The starting design is a 76-residue minibinder against a putative PIN-family toxin from Acidobacteriota. Its first and third helices rest on a largely helical patch of the target.

Target: MNKILRVIFDTNVLVAAARSRRGASYQLISFVPSSKFKLIVSLPLYFEYLDVLMRPDVRPKNLSDIEIVDVVNEIVSSAYYHDIYFLWRPWLKDRKDDMLLELAIASQADYVVTFNLKDFKEIDSFGTEAVVPSDFLKLVRNL

Starting design: MEALDKIAEFIAKNMSKFYKDLGDEEQEEEFERLKAALKEALKEAVEKGLSPRETYEKAIEVINEAEEEYKKKKAQ

Backbone model:
Amino acid sequence: MNKILRVIFDTNVLVAAARSRRGASYQLISFVPSSKFKLIVSLPLYFEYLDVLMRPDVRPKNLSDIEIVDVVNEIVSSAYYHDIYFLWRPWLKDRKDDMLLELAIASQADYVVTFNLKDFKEIDSFGTEAVVPSDFLKLVRNL
Amino acid sequence: MEALDKIAEFIAKNMSKFYKDLGDEEQEEEFERLKAALKEALKEAVEKGLSPRETYEKAIEVINEAEEEYKKKKAQ
């Protein structure tokens, strides 16, 4: 029996998928829902997904706000919602990365998929591995 | 105001689970109360230009209030 991986997608995965259909990020998003991995989201992460895709420099071509909401809701519809209320204010200067780290710890995520590996140094001491989309795609394909 | 409606509905349905313990009539009533409260909070957040973090903090307050009201009803 293969384990279903518990995975958090950083917002830059959604950005990359919005910008190109040819990369690993788009392929990973197109696999959801997957029998190999399950997304983990929290309410803060959900709002970050909406915010990043609604930015003019990221917004998918010709999508309205409601269409963007539809896309995000579809992506996260099969995700495990993790109720996180312990996003504490002490280090909120790089708030998105702190939120992802806290979610990973609380949810016991297997992976955080991100292009910013350096921002997640030492996350493996909590039992979570940060991987780029291409490496995670290879991992999922070998399961 | 269709985007805010969809966001409030999604949050109420998928990110608040306390109403799933209720009977059909109570579940519908609590869902509609939560959805309406979330929509109002989201509308206020948009009007005030709140950041995504500030917006989710308000949404959390609404969800927490709904959960506390549910616990109060259940304890009776």

Binder helix 1 runs across target Tyr46, Ile66 and Asn73, while side chains from all three binder helices gather around target Phe47. All structures and outcomes here come from computation, so real binding may differ. Each mutant alters the binder and is compared with the current lead, initially the starting design.

## Mutant 1

Q: Glu2 grazes target Ile66, and Phe10 in helix 1 rests on target Tyr46, Asn73, Val76 and Ser77. Do E2A and F10S undermine the starting design?

A: Yes, predicted binding falls sharply, and no reliable pose emerges. Small, polar serine probably cannot cover the ring's patch.

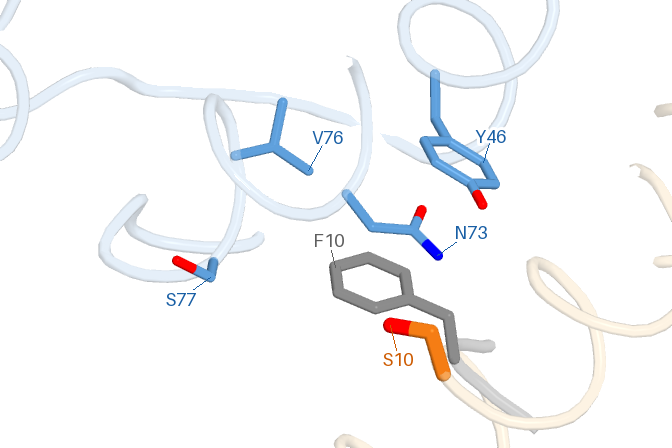
F10S overlaid on the earlier pose by target Tyr46, Asn73, Val76 and Ser77, with the old side chain gray, the new orange and the target blue. Each close-up shows one of several predicted models, with close polar atoms joined by dashes; a bond that most other predictions lack is treated as absent in the text.

## Mutant 2

Q: Do F10L, on that same patch, and N64M, where helix 3 brushes target Tyr85, improve binding?

A: No, predicted binding is far worse, with no dependable placement. Leucine is hydrophobic but may lack the broad, flat face needed.

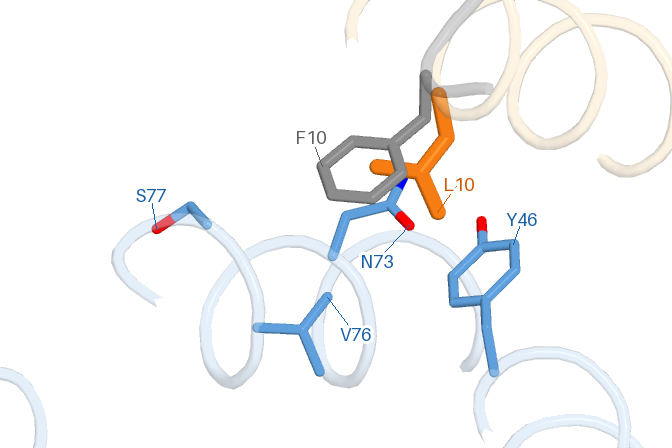
F10L overlaid on the earlier pose by target Tyr46, Asn73, Val76 and Ser77.

## Mutant 3

Q: Lys6 touches target Ile66 and forms a salt bridge with target Asp70. Are E2F and K6H favourable or unfavourable?

A: Unfavourable, by prediction. Phe2 and His6 both meet target Ile66, but a hydrogen bond replaces the salt bridge. Mostly uncharged histidine is probably a poorer partner for aspartate.

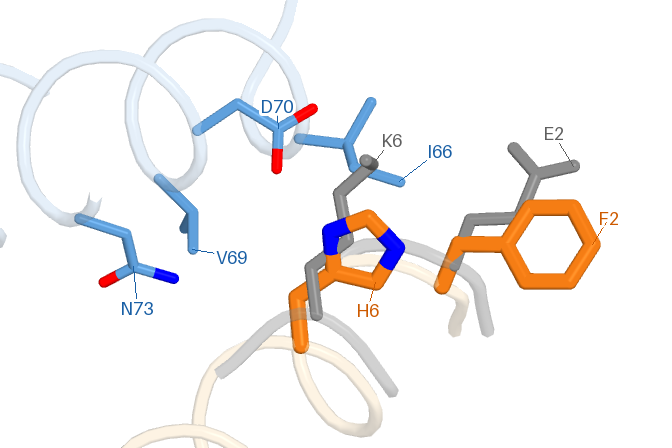
K6H and E2F near target Ile66 and Asp70.

## Mutant 4

Q: Ile7 in helix 1 nestles against target Leu50 and Val69. Do E2K and I7L undermine the current lead?

A: Yes, predicted binding drops. Lys2 finds no lasting partner, Leu7 moves to target Tyr46 and Phe47, and binder Lys6 loses its packing on target Ile66 and Asp70. Leucine's different branching may cause this shifted pose.

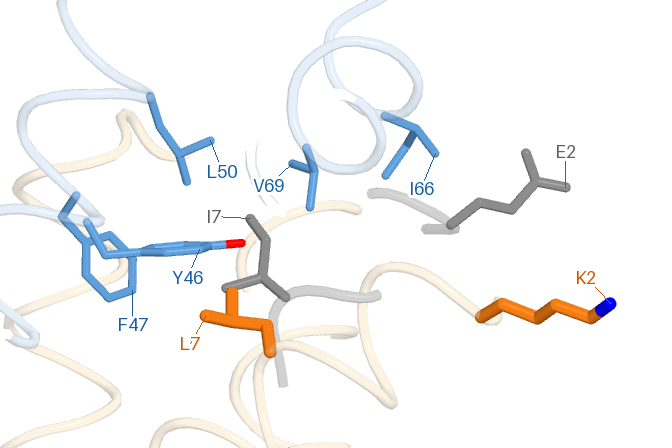
I7L and E2K near target Tyr46, Phe47, Leu50 and Val69.

## Mutant 5

Q: In helix 1, Ala3 meets target Asp65 and Ile66, and Ile11 meets target Leu43, Tyr46 and Phe47. Do A3L and I11L strengthen binding?

A: No, predicted binding is much weaker, and the pose is uncertain. Leucine may crowd alanine's space or fit isoleucine's poorly.

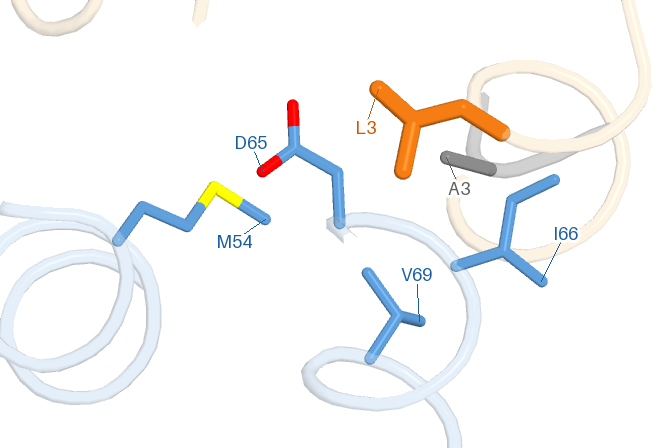
A3L near target Asp65, Ile66 and Val69.

## Mutant 6

Q: Are F10W, against target Tyr46 and Val76, and I63Q, where helix 3 skims target Leu43 and Tyr85, favourable?

A: They are predicted to be strongly unfavourable, leaving no trustworthy pose. Tryptophan may be too bulky, though polar Gln63 could also hurt.

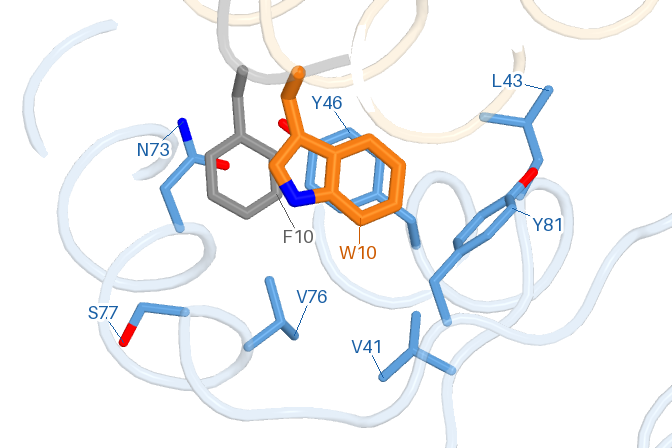
F10W near target Tyr46, Asn73, Val76 and Tyr81.

## Mutant 7

Q: Loop residue Met15 lies on target Leu43, Tyr46 and Tyr81. Do E2P and M15R undermine the current lead?

A: No, predicted binding keeps pace. Pro2 contacts target Ile66, and Arg15 forms a salt bridge with target Asp83, perhaps offsetting the lost hydrophobic packing. The starting design stays.

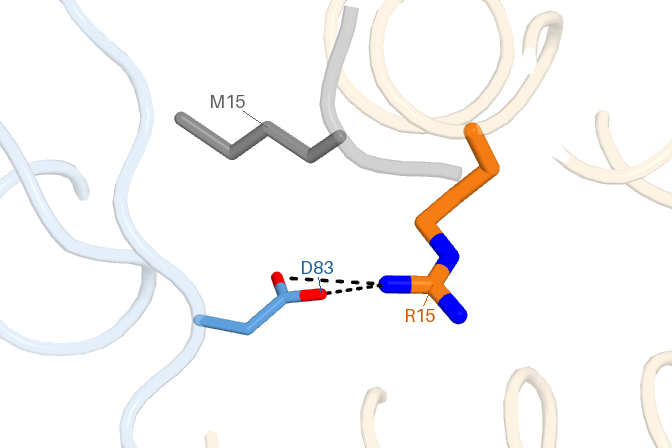
M15R by target Asp83, with the old binder overlaid on the new pose.

## Mutant 8

Q: Ile7 touches target Leu50 and Val69, while Asn14 grazes target Tyr81. Do I7P and N14K improve binding?

A: No, predicted binding is far worse, without a credible pose. Proline lacks a backbone amide hydrogen and probably disrupts helix 1.

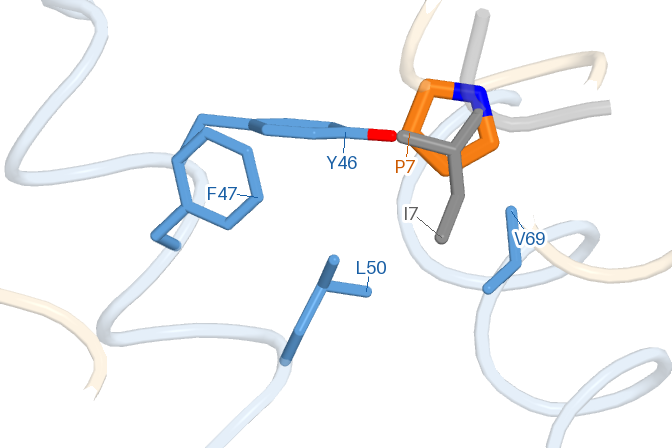
I7P near target Tyr46, Phe47, Leu50 and Val69.

## Mutant 9

Q: Binder Lys43 in helix 2 has no stable target contact, and Ile60 in helix 3 leans on target Leu43. Are K43E and I60S favourable?

A: Yes, by prediction, and both carry forward in the new lead. Glu43 stays clear of the target and Ser60 only brushes target Trp88, so contacts do not explain the gain.

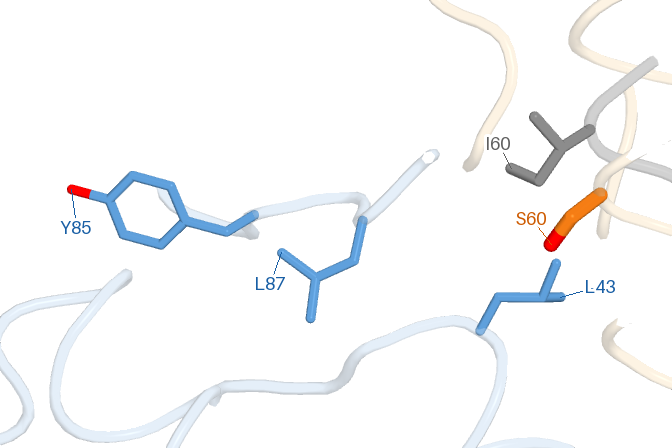
I60S near target Leu43, Tyr85 and Leu87.

## Mutant 10

Q: Met15 now only grazes target Trp88, and Pro52 in helix 3 meets target Glu48 and Asp51. Do M15F and P52V undermine the current lead?

A: No, they build on it with a large predicted gain, and both carry forward. Phe15 spreads over target Val41, Ser42, Leu43, Tyr46 and Tyr81, while Val52 and binder Ile7 both reach target Phe47. Burying more hydrophobic surface probably helps, though neither substitution can take sole credit.

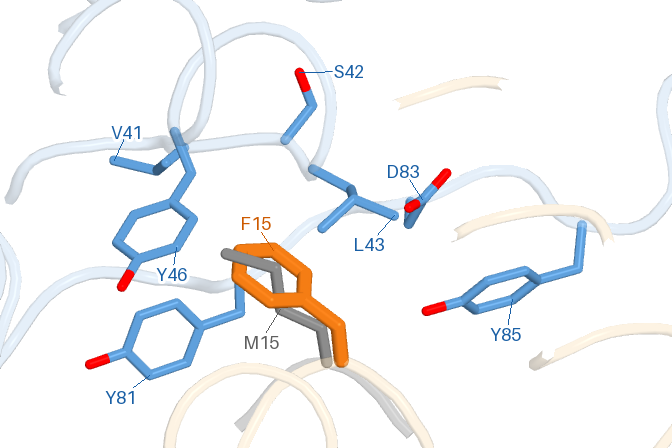
M15F near target Val41, Ser42, Leu43, Tyr46 and Tyr81.

## Mutant 11

Q: In helix 3, Ile63 skims target Leu43 and Glu67 has no steady partner. Do I63L and E67Q improve binding?

A: No, predicted binding is far worse. Their own contacts hardly change, but binder Ile7 loses target Phe47 and binder Phe15 loses target Val41 and Ser42. The harm may be indirect.

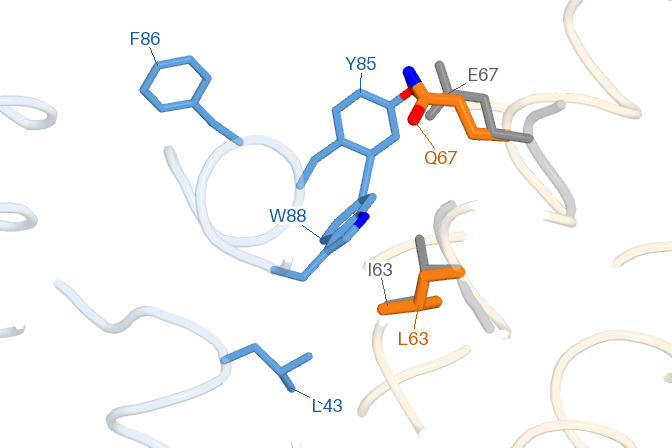
I63L and E67Q near target Leu43, Tyr85 and Trp88.

## Mutant 12

Q: Neither Leu4 in helix 1 nor Glu61 in helix 3 holds the target. Are L4H and E61K favourable or unfavourable?

A: Neither; the prediction looks neutral, and the current lead stays. Both new side chains also remain off the interface, which likely explains the tolerance.

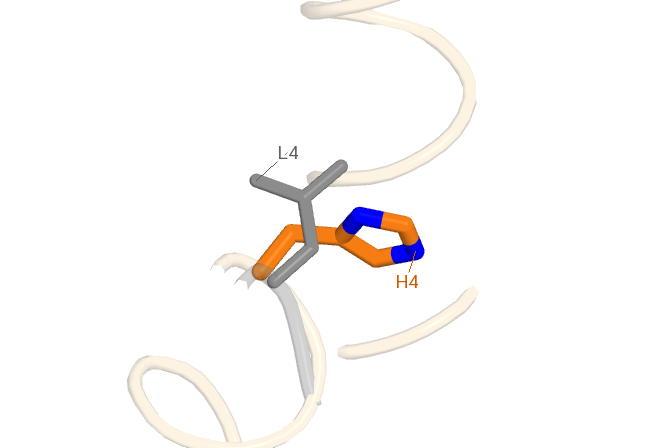
L4H, with no target residue close enough to draw.

## Mutant 13

Q: Loop residue Lys17 and helix 3's Asn64 lack steady target contacts. Do K17E and N64K undermine the current lead?

A: No, predicted binding holds level, and neither is kept. Lys64 brushes target Tyr85, while binder Phe15 loses target Val41 and Tyr46, apparently at little cost.

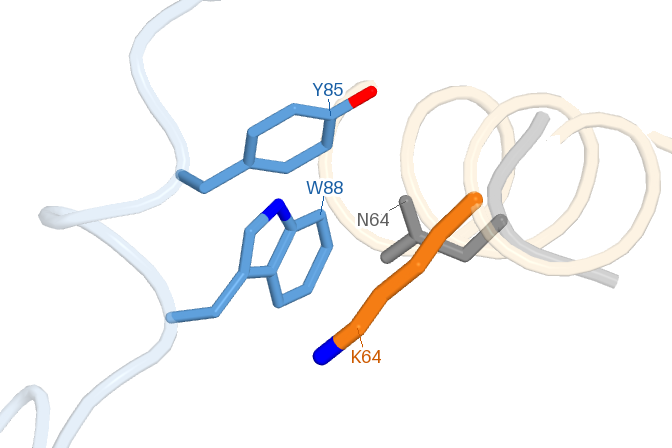
N64K near target Tyr85 and Trp88.

## Mutant 14

Q: Does K17E, off the interface, improve binding alongside E2S, where Glu2 grazes target Ile66?

A: No, predicted binding stays about the same, so the current lead remains. Ser2 still grazes that isoleucine, and binder Phe15 sheds the same two contacts. Both substitutions seem peripheral.

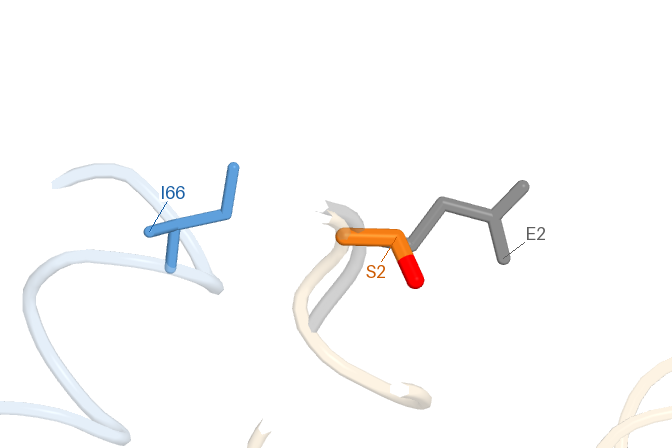
E2S beside target Ile66.

## Mutant 15

Q: Asn14, ending helix 1, now rests on target Tyr81. Are N14I and E2D, beside target Ile66, favourable?

A: They are predicted to be unfavourable. Both keep their neighbours, but binder Ile7 loses target Phe47 and binder Phe15 loses target Val41 and Ser42. Branched isoleucine may disturb the adjoining loop.

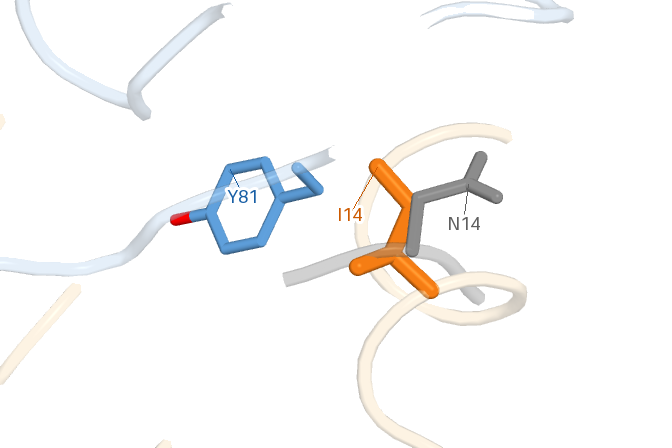
N14I beside target Tyr81.

## Mutant 16

Q: Phe10 covers target Tyr46, Asn73, Val76 and Tyr81, and Tyr56 in helix 3 meets target Pro44 and Phe47. Do F10I and Y56F undermine the current lead?

A: Yes, predicted binding falls steeply. Phe56 adds target Leu43 and Trp88, but Ile10 loses target Val76 and Tyr81. Isoleucine is probably too short, though the lost tyrosine hydroxyl may also matter.

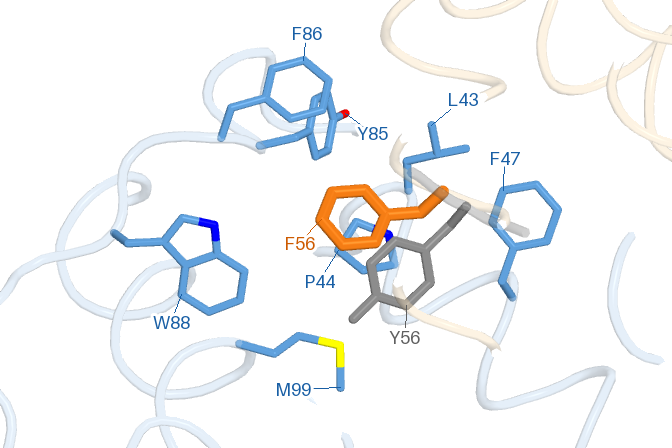
Y56F near target Leu43, Pro44, Phe47 and Trp88.

## Mutant 17

Q: Ile7 sits among target Phe47, Leu50 and Val69, and Asn64 has no steady partner. Do I7F and N64M improve binding?

A: No, predicted binding is worse. Phe7 adds target Tyr46 and Met64 skims target Trp88, but the pose shifts and binder Ala3 and Lys6 lose contacts. The ring may pry helix 1 out of place.

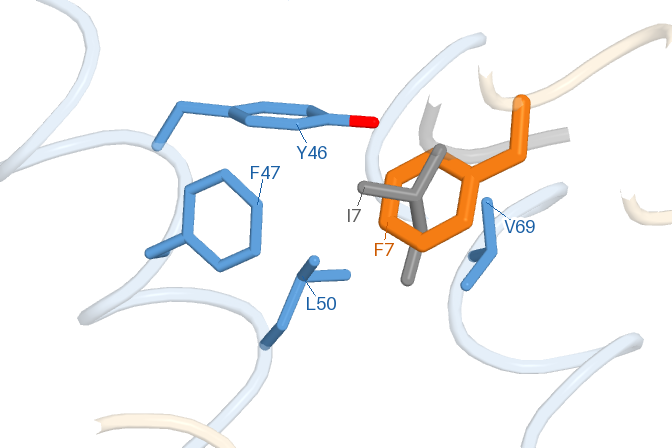
I7F among target Tyr46, Phe47, Leu50 and Val69.

## Mutant 18

Q: Neither loop residue Ser16 nor helix 3's Glu67 holds the target. Are S16N and E67D favourable?

A: No, the prediction is unfavourable. Neither new residue engages the target, so contacts offer no explanation. Aspartate's lower helix propensity is one possibility.

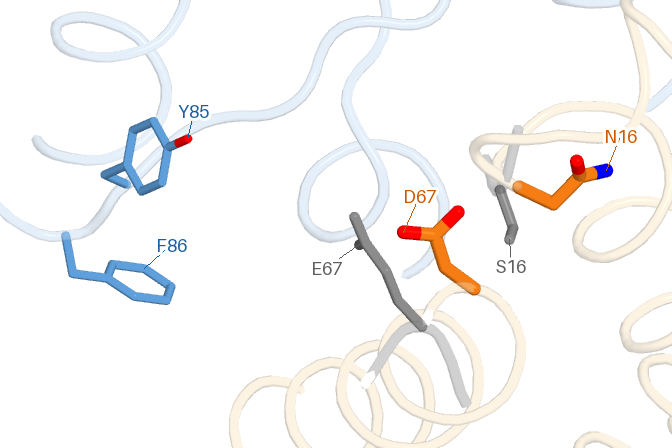
E67D and S16N, with target Tyr85 and Phe86.

## What the target wants

The best design is mutant 10, which carries M15F, K43E, P52V and I60S and is predicted to bind far better than the start.

Final design: MEALDKIAEFIAKNFSKFYKDLGDEEQEEEFERLKAALKEALEEAVEKGLSVRETYEKASEVINEAEEEYKKKKAQ

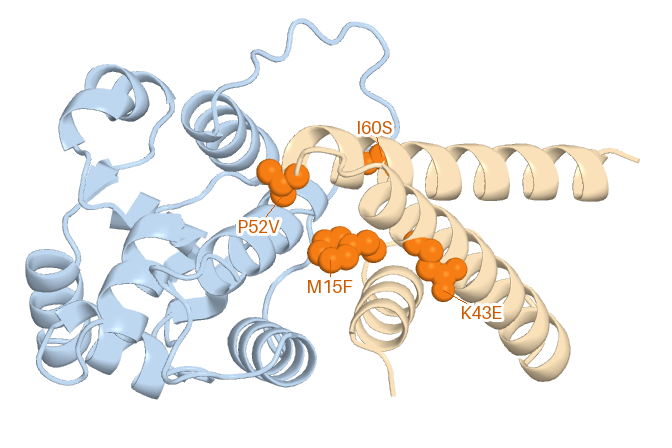
The final complex, with the target pale blue, the binder pale orange and changed side chains as orange spheres.

The predictions favor closely fitted hydrophobic cover over target Leu43, Tyr46, Phe47 and Tyr81. On the binder, that means phenylalanine at 10 and 15 and isoleucine at 7 and 11, with Leu42, Val52, Thr55, Tyr56 and Ala59 surrounding target Phe47. They also favor a small residue at binder position 3 and a lysine at 6 to pair with target Asp70.

Substitutions came in pairs, so single-position preferences remain inferences. Still, every mutant replacing binder Phe10 or Ile7 is predicted to bind worse, whether through smaller, larger or reshaped side chains. The predictions argue against those swaps, against proline within helix 1, and for caution at binder positions 63 and 67, despite their scant contact with the target.